# A nanobody against an AraC family regulator

The target is an AraC family transcriptional regulator from Clostridioides difficile.

Target sequence: MDNNLITIEKTLDYIEKHLLDEMLDLNVISKEIGYSKYHLHRMFTSVVGFSVHNYIQRRRLTEAARMLIFTEKPNY

Starting nanobody, numbered sequentially rather than by an antibody scheme: QVQLQESGGGLVQPGGSLRLSCAASGSTFFILEMGWYRQDPGKGRELVALITRGGRTYYAGSVKGRFTISRDNAKNTVYLEMSSLKPEDTAVYYCNAEVLGSSPNISDFWGQGTQVTVSS

Modelled complex:
């Protein structure tokens, strides 16, 4: 297994587990994974094609839309 | 690339149960979510249930409370446990995986489908 692919897999696992946490950004993730922000950003962008920030934003928007559409609607 | 193989379909009486399986192979490390869709002839494909990489599940209103989606990460397999089956559940059921691909793409992969028929 490519070490970069293993690191990206761990990064994806962490992001998806903590997706709705208030504090989820490259700082938190890089500390957890054990890489510098620069190295993780480069690795993620190279494999994925967009930034960690954009990935999180896309995923959060999707989950929010799903929560509104499906049966887990928040109270307003 | 991801390949998906469905199994578990068949003929069952109303009120009966079935368990569908979808085994994923290939580049499975980047699967973001997997789900089940179903389709009657001449109709569009509708979402039945999905499970995200983080474990969150979503169900169509018509199956909520009767169907359960789950995933066994060790086997790269997603299950749909169907109970209290009704004739209107009759359809071809397709497994789907949304996979984080090479830059810049996220891609959907589909299985071949498995027939579920609910009839007396």
């Amino acid at each position: 297994m490519d070490n970069n692919l293993i690191t990206i897999e761990k990064t994806l696992d962490y992001i998806e587990k903590h997706l709705l946490d208030e504090m989820l950004d490259l700082n938190v993730i890089s500390k957890e994974i054990g890489y510098s922000k620069y190295h993780l950003h480069r690795m993620f962008t190279s494999v994925v094609g967009f930034s960690v920030h954009n990935y999180i934003q896309r995923r959060r928007l999707t989950e929010a839309a799903r929560m509104l559409i499906f049966t887990e609607k928040p109270n307003y | 690339q991801v390949q998906l193989q469905e199994s578990g379909g068949g003929l069952v009486q109303p009120g009966g149960s079935l368990r569908l399986s979808c085994a994923a192979s290939g580049s499975t490390f980047f699967i973001l979510e997997m789900g089940w869709y179903r389709q009657d002839p001449g109709k569009g494909r509708e979402l039945v249930a999905l499970i995200t990489r983080g474990g969150r599940t979503y169900y169509a209103g018509s199956v909520k409370g009767r169907f359960t989606i789950s995933r066994d990460n060790a086997k790269n397999t997603v299950y749909l446990e169907m109970s209290s089956l009704k004739p209107e559940d009759t359809a071809v059921y397709y497994c789907n995986a949304e996979v984080l691909g090479s830059s810049p793409n996220i891609s959907d992969f589909w299985g071949q489908g498995t027939q579920v028929t609910v009839s007396s």

Every structure and binding outcome described here is computed, and none is measured.

## The helix around target L12 and D13

Step 1 makes the edits R53D and Y59F in CDR2 and S103E in CDR3, and the variant scores below the starting design, which remains the baseline. Binder R53 forms a salt bridge with target D13 and rests against L12 and E16. Aspartate keeps only the E16 contact and puts one negative charge beside another, while binder F30 moves from target L5, I8 and V47 toward D13. Binder residue 59 stays peripheral, and 103 has no lasting contact in either form. Charge repulsion is a possible cause, but three simultaneous edits cannot establish it.

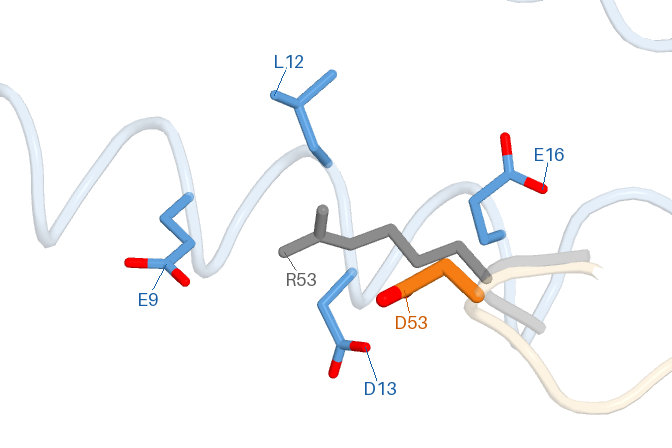
R53D near target E9, L12, D13 and E16, with the old side chain in gray, the new one in orange and target residues in blue. These views use one predicted model apiece and draw its polar contacts as dashes; the description keeps to bonds found in a majority of the models.

Step 2 combines R53D and Y59F with L32I in CDR1. Predicted affinity rises, and all three edits enter the baseline. The branched isoleucine lies against target R59, whereas the leucine touched target Y55. Binder D53 and F30 behave as in step 1, so the like-charge pair is evidently tolerable. The different outcome could reflect the presence of L32I, the absence of S103E, or both.

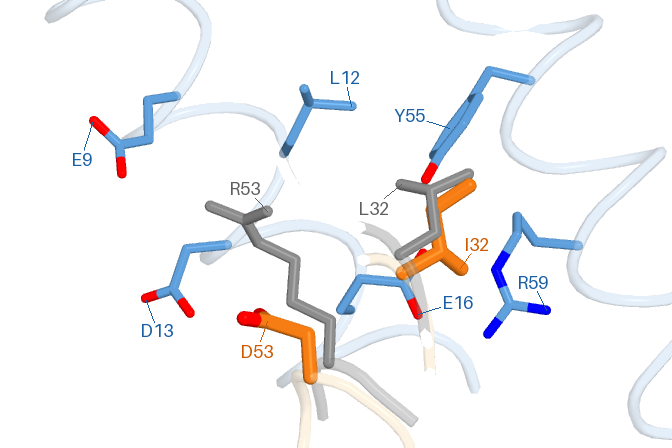
R53D and L32I with target E9, L12, D13, E16, Y55 and R59.

With F30L, D53T, L100M and I106L, step 3 is predicted to bind much worse than the baseline. The nanobody shifts on the target. Binder F30 had covered target L12, D13 and E16, but leucine meets V48 instead. The flexible methionine at CDR3 position 100 leaves target L12 and V48 for F50, Y55, R58 and R59. Binder T53 still touches target E16, and 106 remains marginal. New hydrogen bonds to target R58 and a salt bridge to R66 do not compensate, perhaps because two nonpolar side chains have left L12.

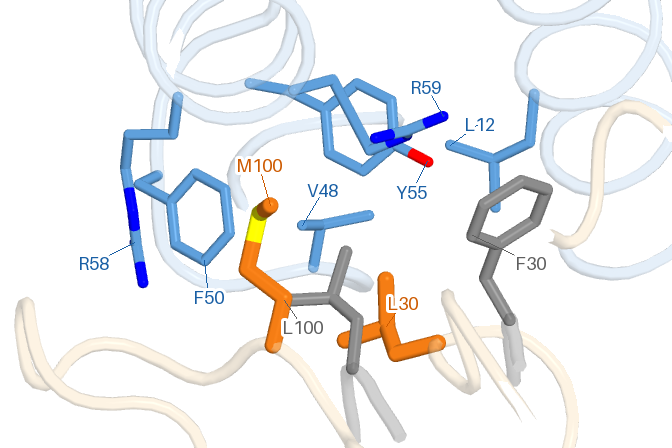
F30L and L100M with target L12, V48, F50, Y55, R58 and R59, the old binder laid onto the new pose.

## Binder position 58 and target E63

In step 4, the edits F30L, I32V, D53E and Y58H make predicted affinity fall sharply. No reliable placement of the variant emerges, so only the old contacts can be read. In the baseline, Y58 of CDR2 hydrogen-bonds to target E63 and lies against R66, M67 and F70. Histidine is shorter and may be unable to do both jobs, though the two smaller CDR1 side chains could matter as well.

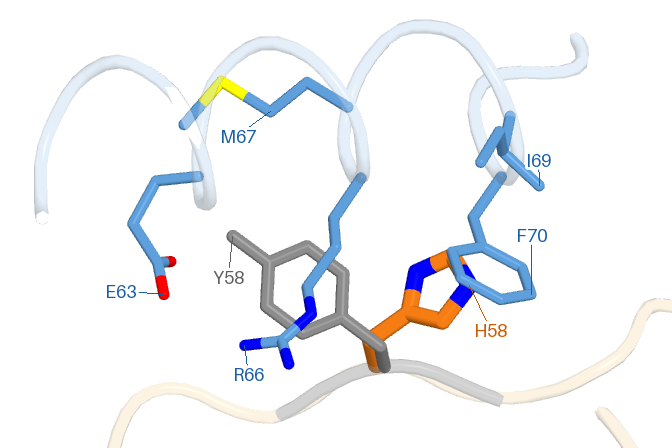
Y58H with target E63, R66, M67, I69 and F70, the variant laid onto the earlier design's pose.

Step 5 tries D53R, Y58D and I106T and scores far below the baseline. The pose moves, and binder R53 recovers its salt bridge to target D13, while residue 106 still only grazes the surface. Aspartate at binder 58 keeps a contact with target F70 but loses R66 and M67, and it faces E63 with a like charge instead of a hydrogen bond. That exchange is the likeliest source of the loss.

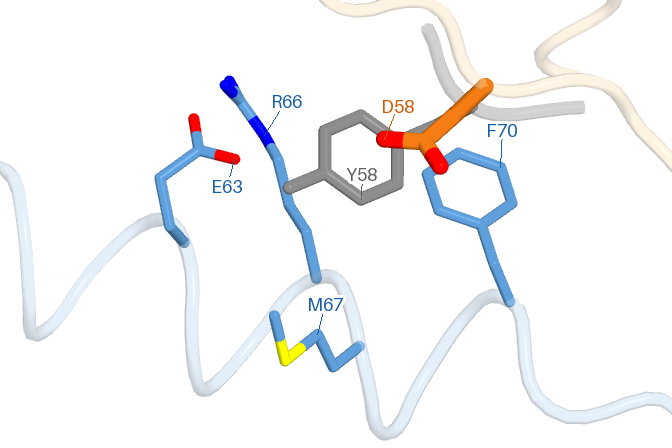
Y58D beside target E63, R66, M67 and F70.

## The nonpolar patch at target L12, V47 and V48

Step 6, with F59M and L100I, is predicted to bind better and becomes the baseline. Isoleucine at 100 holds the same target residues as leucine, L12 and V48, so a branched aliphatic side chain appears to suit this patch. Binder 59 trades a faint touch on target F70 for a backbone hydrogen bond to E72, and binder F29 loses its contact with L12. The gain could come from either edit.

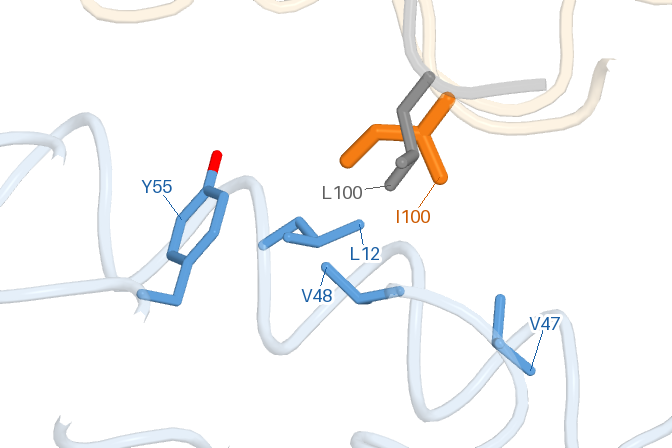
L100I among target L12, V47, V48 and Y55.

Step 7 introduces F29L, M59F and N105G. Predicted affinity is essentially unchanged, and the baseline stays. In CDR1, F29 spreads over target M1, L5, I8, E9 and V47, whereas leucine reaches only L5. Binder 59 gives up its bond to target E72. In CDR3, N105 loses a hydrogen bond to the backbone of target V47, but glycine makes a backbone bond with V48. The broad footprint of binder F29 seems dispensable, unless the other edits offset its loss.

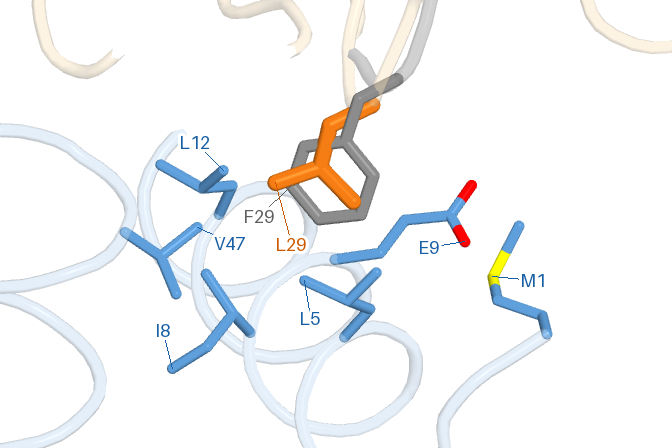
F29L with target M1, L5, I8, E9, L12 and V47.

## The CDR2 loop

The edits of step 8 are D53L, R56H, Y58D and I106M, and predicted affinity falls steeply. The model cannot place this variant with confidence. In the baseline, binder R56 forms a salt bridge with target E63, hydrogen-bonds to the backbone of E16 and touches P74 and Y76. Histidine has neither its reach nor its dependable charge. With binder Y58 also replaced, two partners of E63 disappear at once, which may outweigh the edits at 53 and 106.

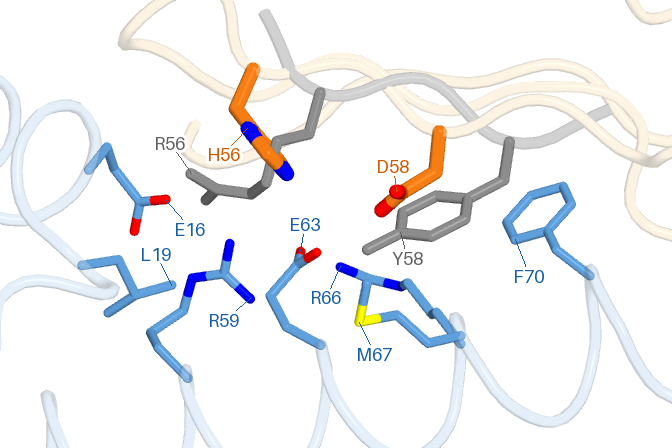
Y58D and R56H with target E16, L19, R59, E63, R66, M67 and F70.

Step 9 changes only T52S and R56Q, yet it too scores far below the baseline and yields no dependable pose. Binder T52 merely brushes target R59 and E63, and serine removes just a methyl group. Suspicion therefore falls on R56Q, since glutamine can donate hydrogen bonds but cannot form the salt bridge to target E63.

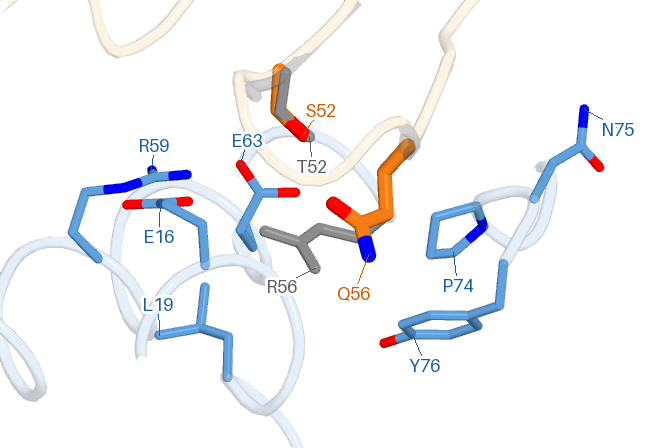
R56Q and T52S with target E16, L19, R59, E63, P74, N75 and Y76, the variant laid onto the earlier design's pose.

For G54P, R56N and Y58F in step 10, binding is predicted to be much worse, and the pose is again uncertain. Asparagine at 56 is short and neutral, and phenylalanine at 58 lacks the hydroxyl that meets target E63. Proline may also strain the loop where binder G54 passes target E16 and K17. Any of the three could be responsible.

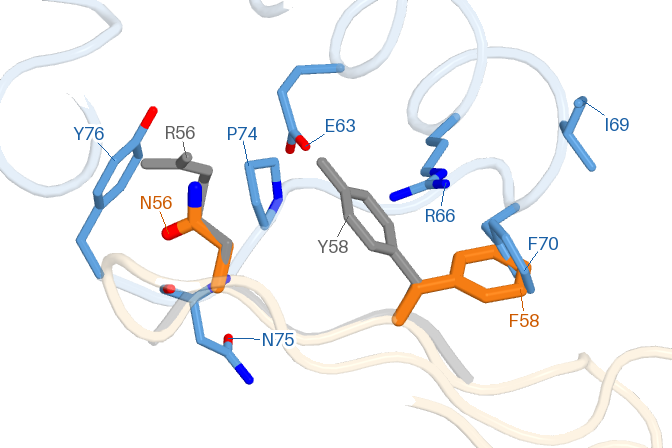
R56N and Y58F with target E63, R66, I69, F70, P74, N75 and Y76, the variant laid onto the earlier design's pose.

Step 11 pairs D53K with T57F and scores below the baseline. Lysine replaces the like-charge pair with salt bridges to target E9 and D13. Binder F57 lies against target N75 and Y76 and bonds to the N75 backbone, where threonine made only light contact. These apparent gains do not explain the result. One possible cost is a rearrangement of CDR1, in which F29 leaves target M1, L5 and I8 while T28 and F30 move in.

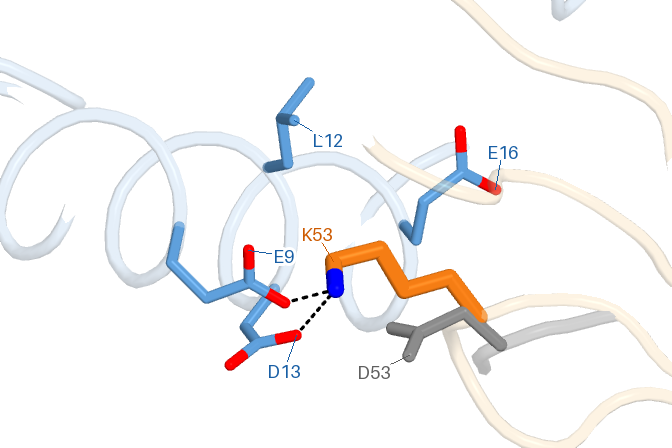
D53K facing target E9, L12, D13 and E16.

## CDR1 and its neighbours

Step 12 applies T28I, F29L, T57R and M59F, and predicted affinity rises. All four edits are carried into the baseline. As in step 7, binder L29 touches only target L5, and F59 skims F70. Binder 28 has no lasting contact before or after, and R57 just reaches target P74. The difference from step 7 lies in adding T28I and T57R and keeping N105, but the contacts reveal no clear reason for the gain.

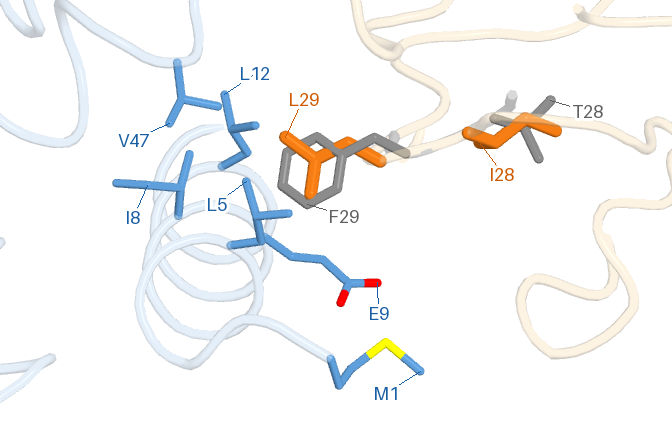
F29L and T28I near target M1, L5, I8, E9, L12 and V47.

Step 13, carrying I32L, D53L and Y58F, is predicted to bind far worse. Binder F58 keeps most of the tyrosine's packing but loses target M67 and the hydrogen bond to E63. Binder 32 leaves target Y55 and R59 for L12, which L53 now also touches, and F30 slides from D13 and E16 toward L5, I8 and E9. Both the missing hydroxyl and this reshuffling around L12 are plausible causes.

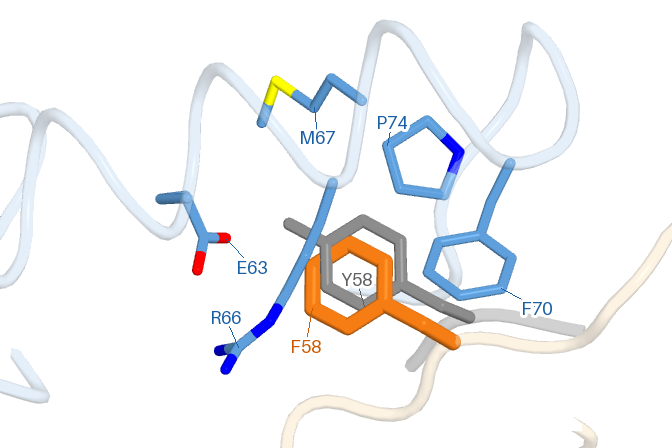
Y58F against target E63, R66, M67, F70 and P74.

F30L and S103N together, in step 14, score below the baseline. Leucine at 30 retains target L12 and D13 but no longer reaches E16, while binder L29 picks up E9 and L12. Binder 103 loses only a slight touch on target V47. The smaller surface at position 30 is the more likely explanation.

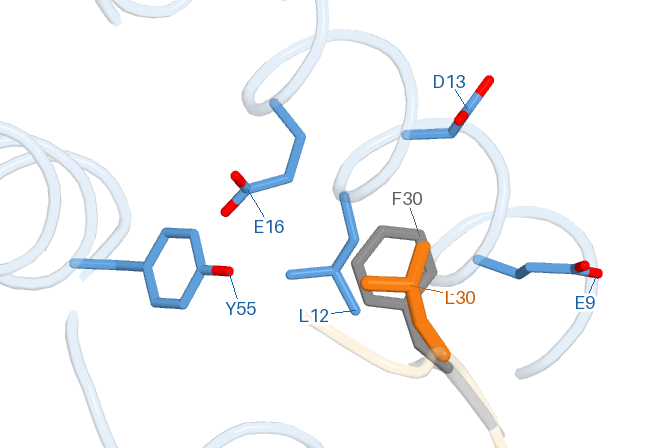
F30L with target E9, L12, D13, E16 and Y55.

When step 15 pairs F30L with I100Y, predicted affinity falls a long way, and no trustworthy pose is found. In the baseline, both positions contact target L12. Because F30L costs less in step 14, the tyrosine probably adds to the damage. Its large ring and polar tip may not fit where isoleucine sits.

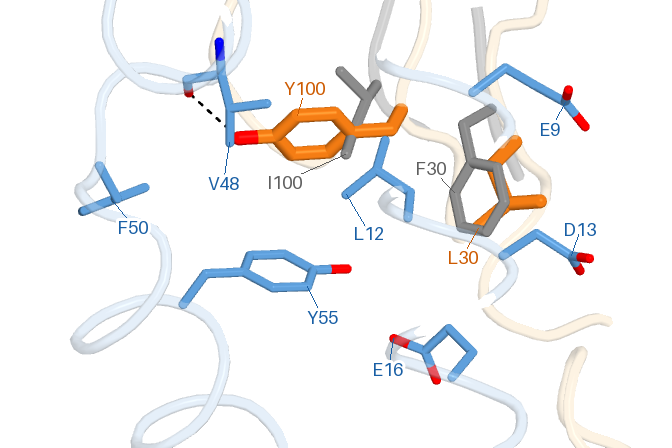
F30L and I100Y with target E9, L12, D13, E16, V48, F50 and Y55.

Step 16 makes the edits F30W, E33D, G55L and R57G and scores far below the baseline. Tryptophan keeps target L12 and D13 but exchanges E16 for E9. Binder D33 preserves the salt bridge to target R66, L55 grazes N75, and G57 makes a backbone bond to K73. Binder T52 gains a hydrogen bond to target E16, but the unedited R56 loses its links to E16 and L19. The edits on either side of that arginine may have displaced it.

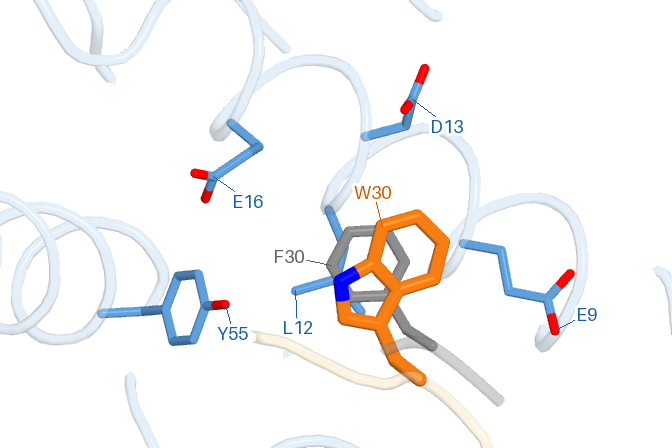
F30W beside target E9, L12, D13, E16 and Y55.

With L29P, F30K, R57K and I106L, step 17 is predicted to bind much worse and has no well-defined pose. Lysine at 30 might seem suited to target D13 and E16, but it removes the ring that covers L12. Proline replaces the leucine on target L5 and may distort CDR1. Binder 106, which lies against target Y55, and the peripheral 57 change more conservatively, though neither can be excluded.

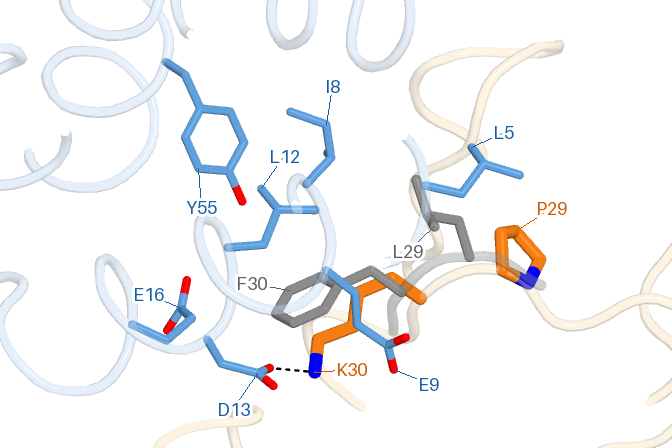
F30K and L29P with target L5, I8, E9, L12, D13, E16 and Y55.

## The flanks of CDR2

Step 18 tests L29I, D53K, R57M and P104M, and predicted affinity falls sharply. Binder K53 again forms salt bridges with target E9 and D13, while F30 leaves D13 and E16 for L5, I8 and E9. Binder I29 holds target L5 only loosely, M57 has no stable contact, and 104 stays in light contact around V47 to G49. A longer side chain at 53 may compete with F30 for the same stretch of helix, although the other edits cloud that reading.

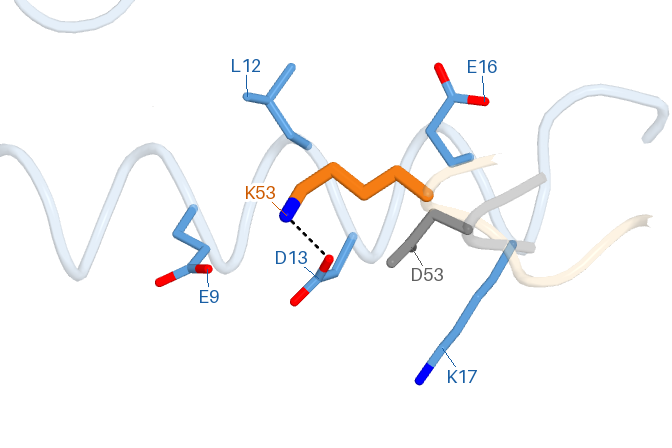
D53K with target E9, L12, D13, E16 and K17.

Step 19 combines L50E with R57N and scores far below the baseline, without a reliable pose. Binder L50 in CDR2 rests against target R66, whereas R57 only brushes P74. Glutamate might be expected to pair with R66, but that arginine already has a partner in binder E33. Replacing nonpolar packing with a second acid is a plausible cause of the loss.

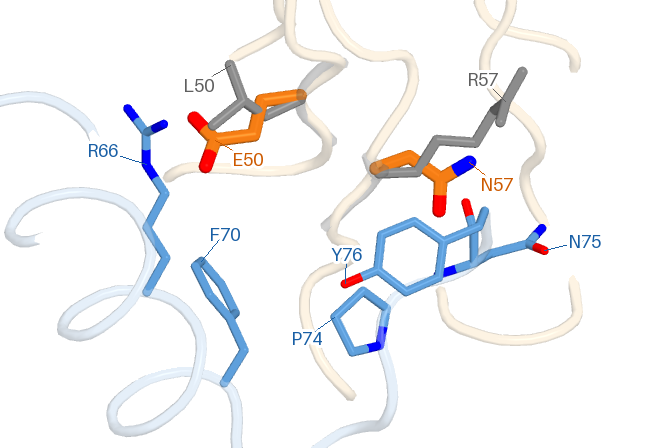
L50E and R57N with target R66, F70, P74, N75 and Y76, the variant laid onto the earlier design's pose.

## What the target wants from a binder

The best design is the baseline set in step 12. It differs from the start by T28I, F29L, L32I, R53D, T57R, Y59F and L100I, has a confidently modelled interface and is predicted to bind far better.

Final nanobody: QVQLQESGGGLVQPGGSLRLSCAASGSILFIIEMGWYRQDPGKGRELVALITDGGRRYFAGSVKGRFTISRDNAKNTVYLEMSSLKPEDTAVYYCNAEVIGSSPNISDFWGQGTQVTVSS

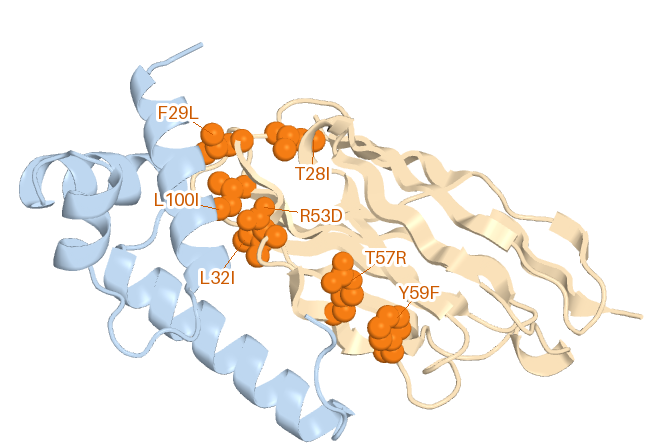
The final complex, with the target in pale blue, the binder in pale orange and side chains that differ from the start as orange spheres.

The predictions favor arginine at binder 56 and tyrosine at 58. The arginine links target E16 and E63, and the tyrosine bonds to E63 while lying against R66, M67 and F70. Every variant that replaces either scores far lower, though always alongside other edits. Nearby, the favored design keeps nonpolar leucines at binder 47 and 50 against target F70 and R66, and glutamates at binder 33 and 98 to pair with target R66 and R58.

Around target L12, the predictions favor phenylalanine at binder 30 and a branched aliphatic residue at 100. Isoleucines at binder 32 and 106 cover target Y55, and leucine suffices at 29. Aspartate at binder 53 is compatible with the best result despite neighbouring target D13, while positions 28, 57 and 59 contribute little direct contact.

The changes to avoid, on these predictions, are shortening or neutralizing binder R56, removing the ring or hydroxyl of Y58, replacing F30, enlarging 100 and putting an acid at 50. Extra salt bridges are no guarantee either: every variant that brings a positive charge back to position 53 scores below its baseline.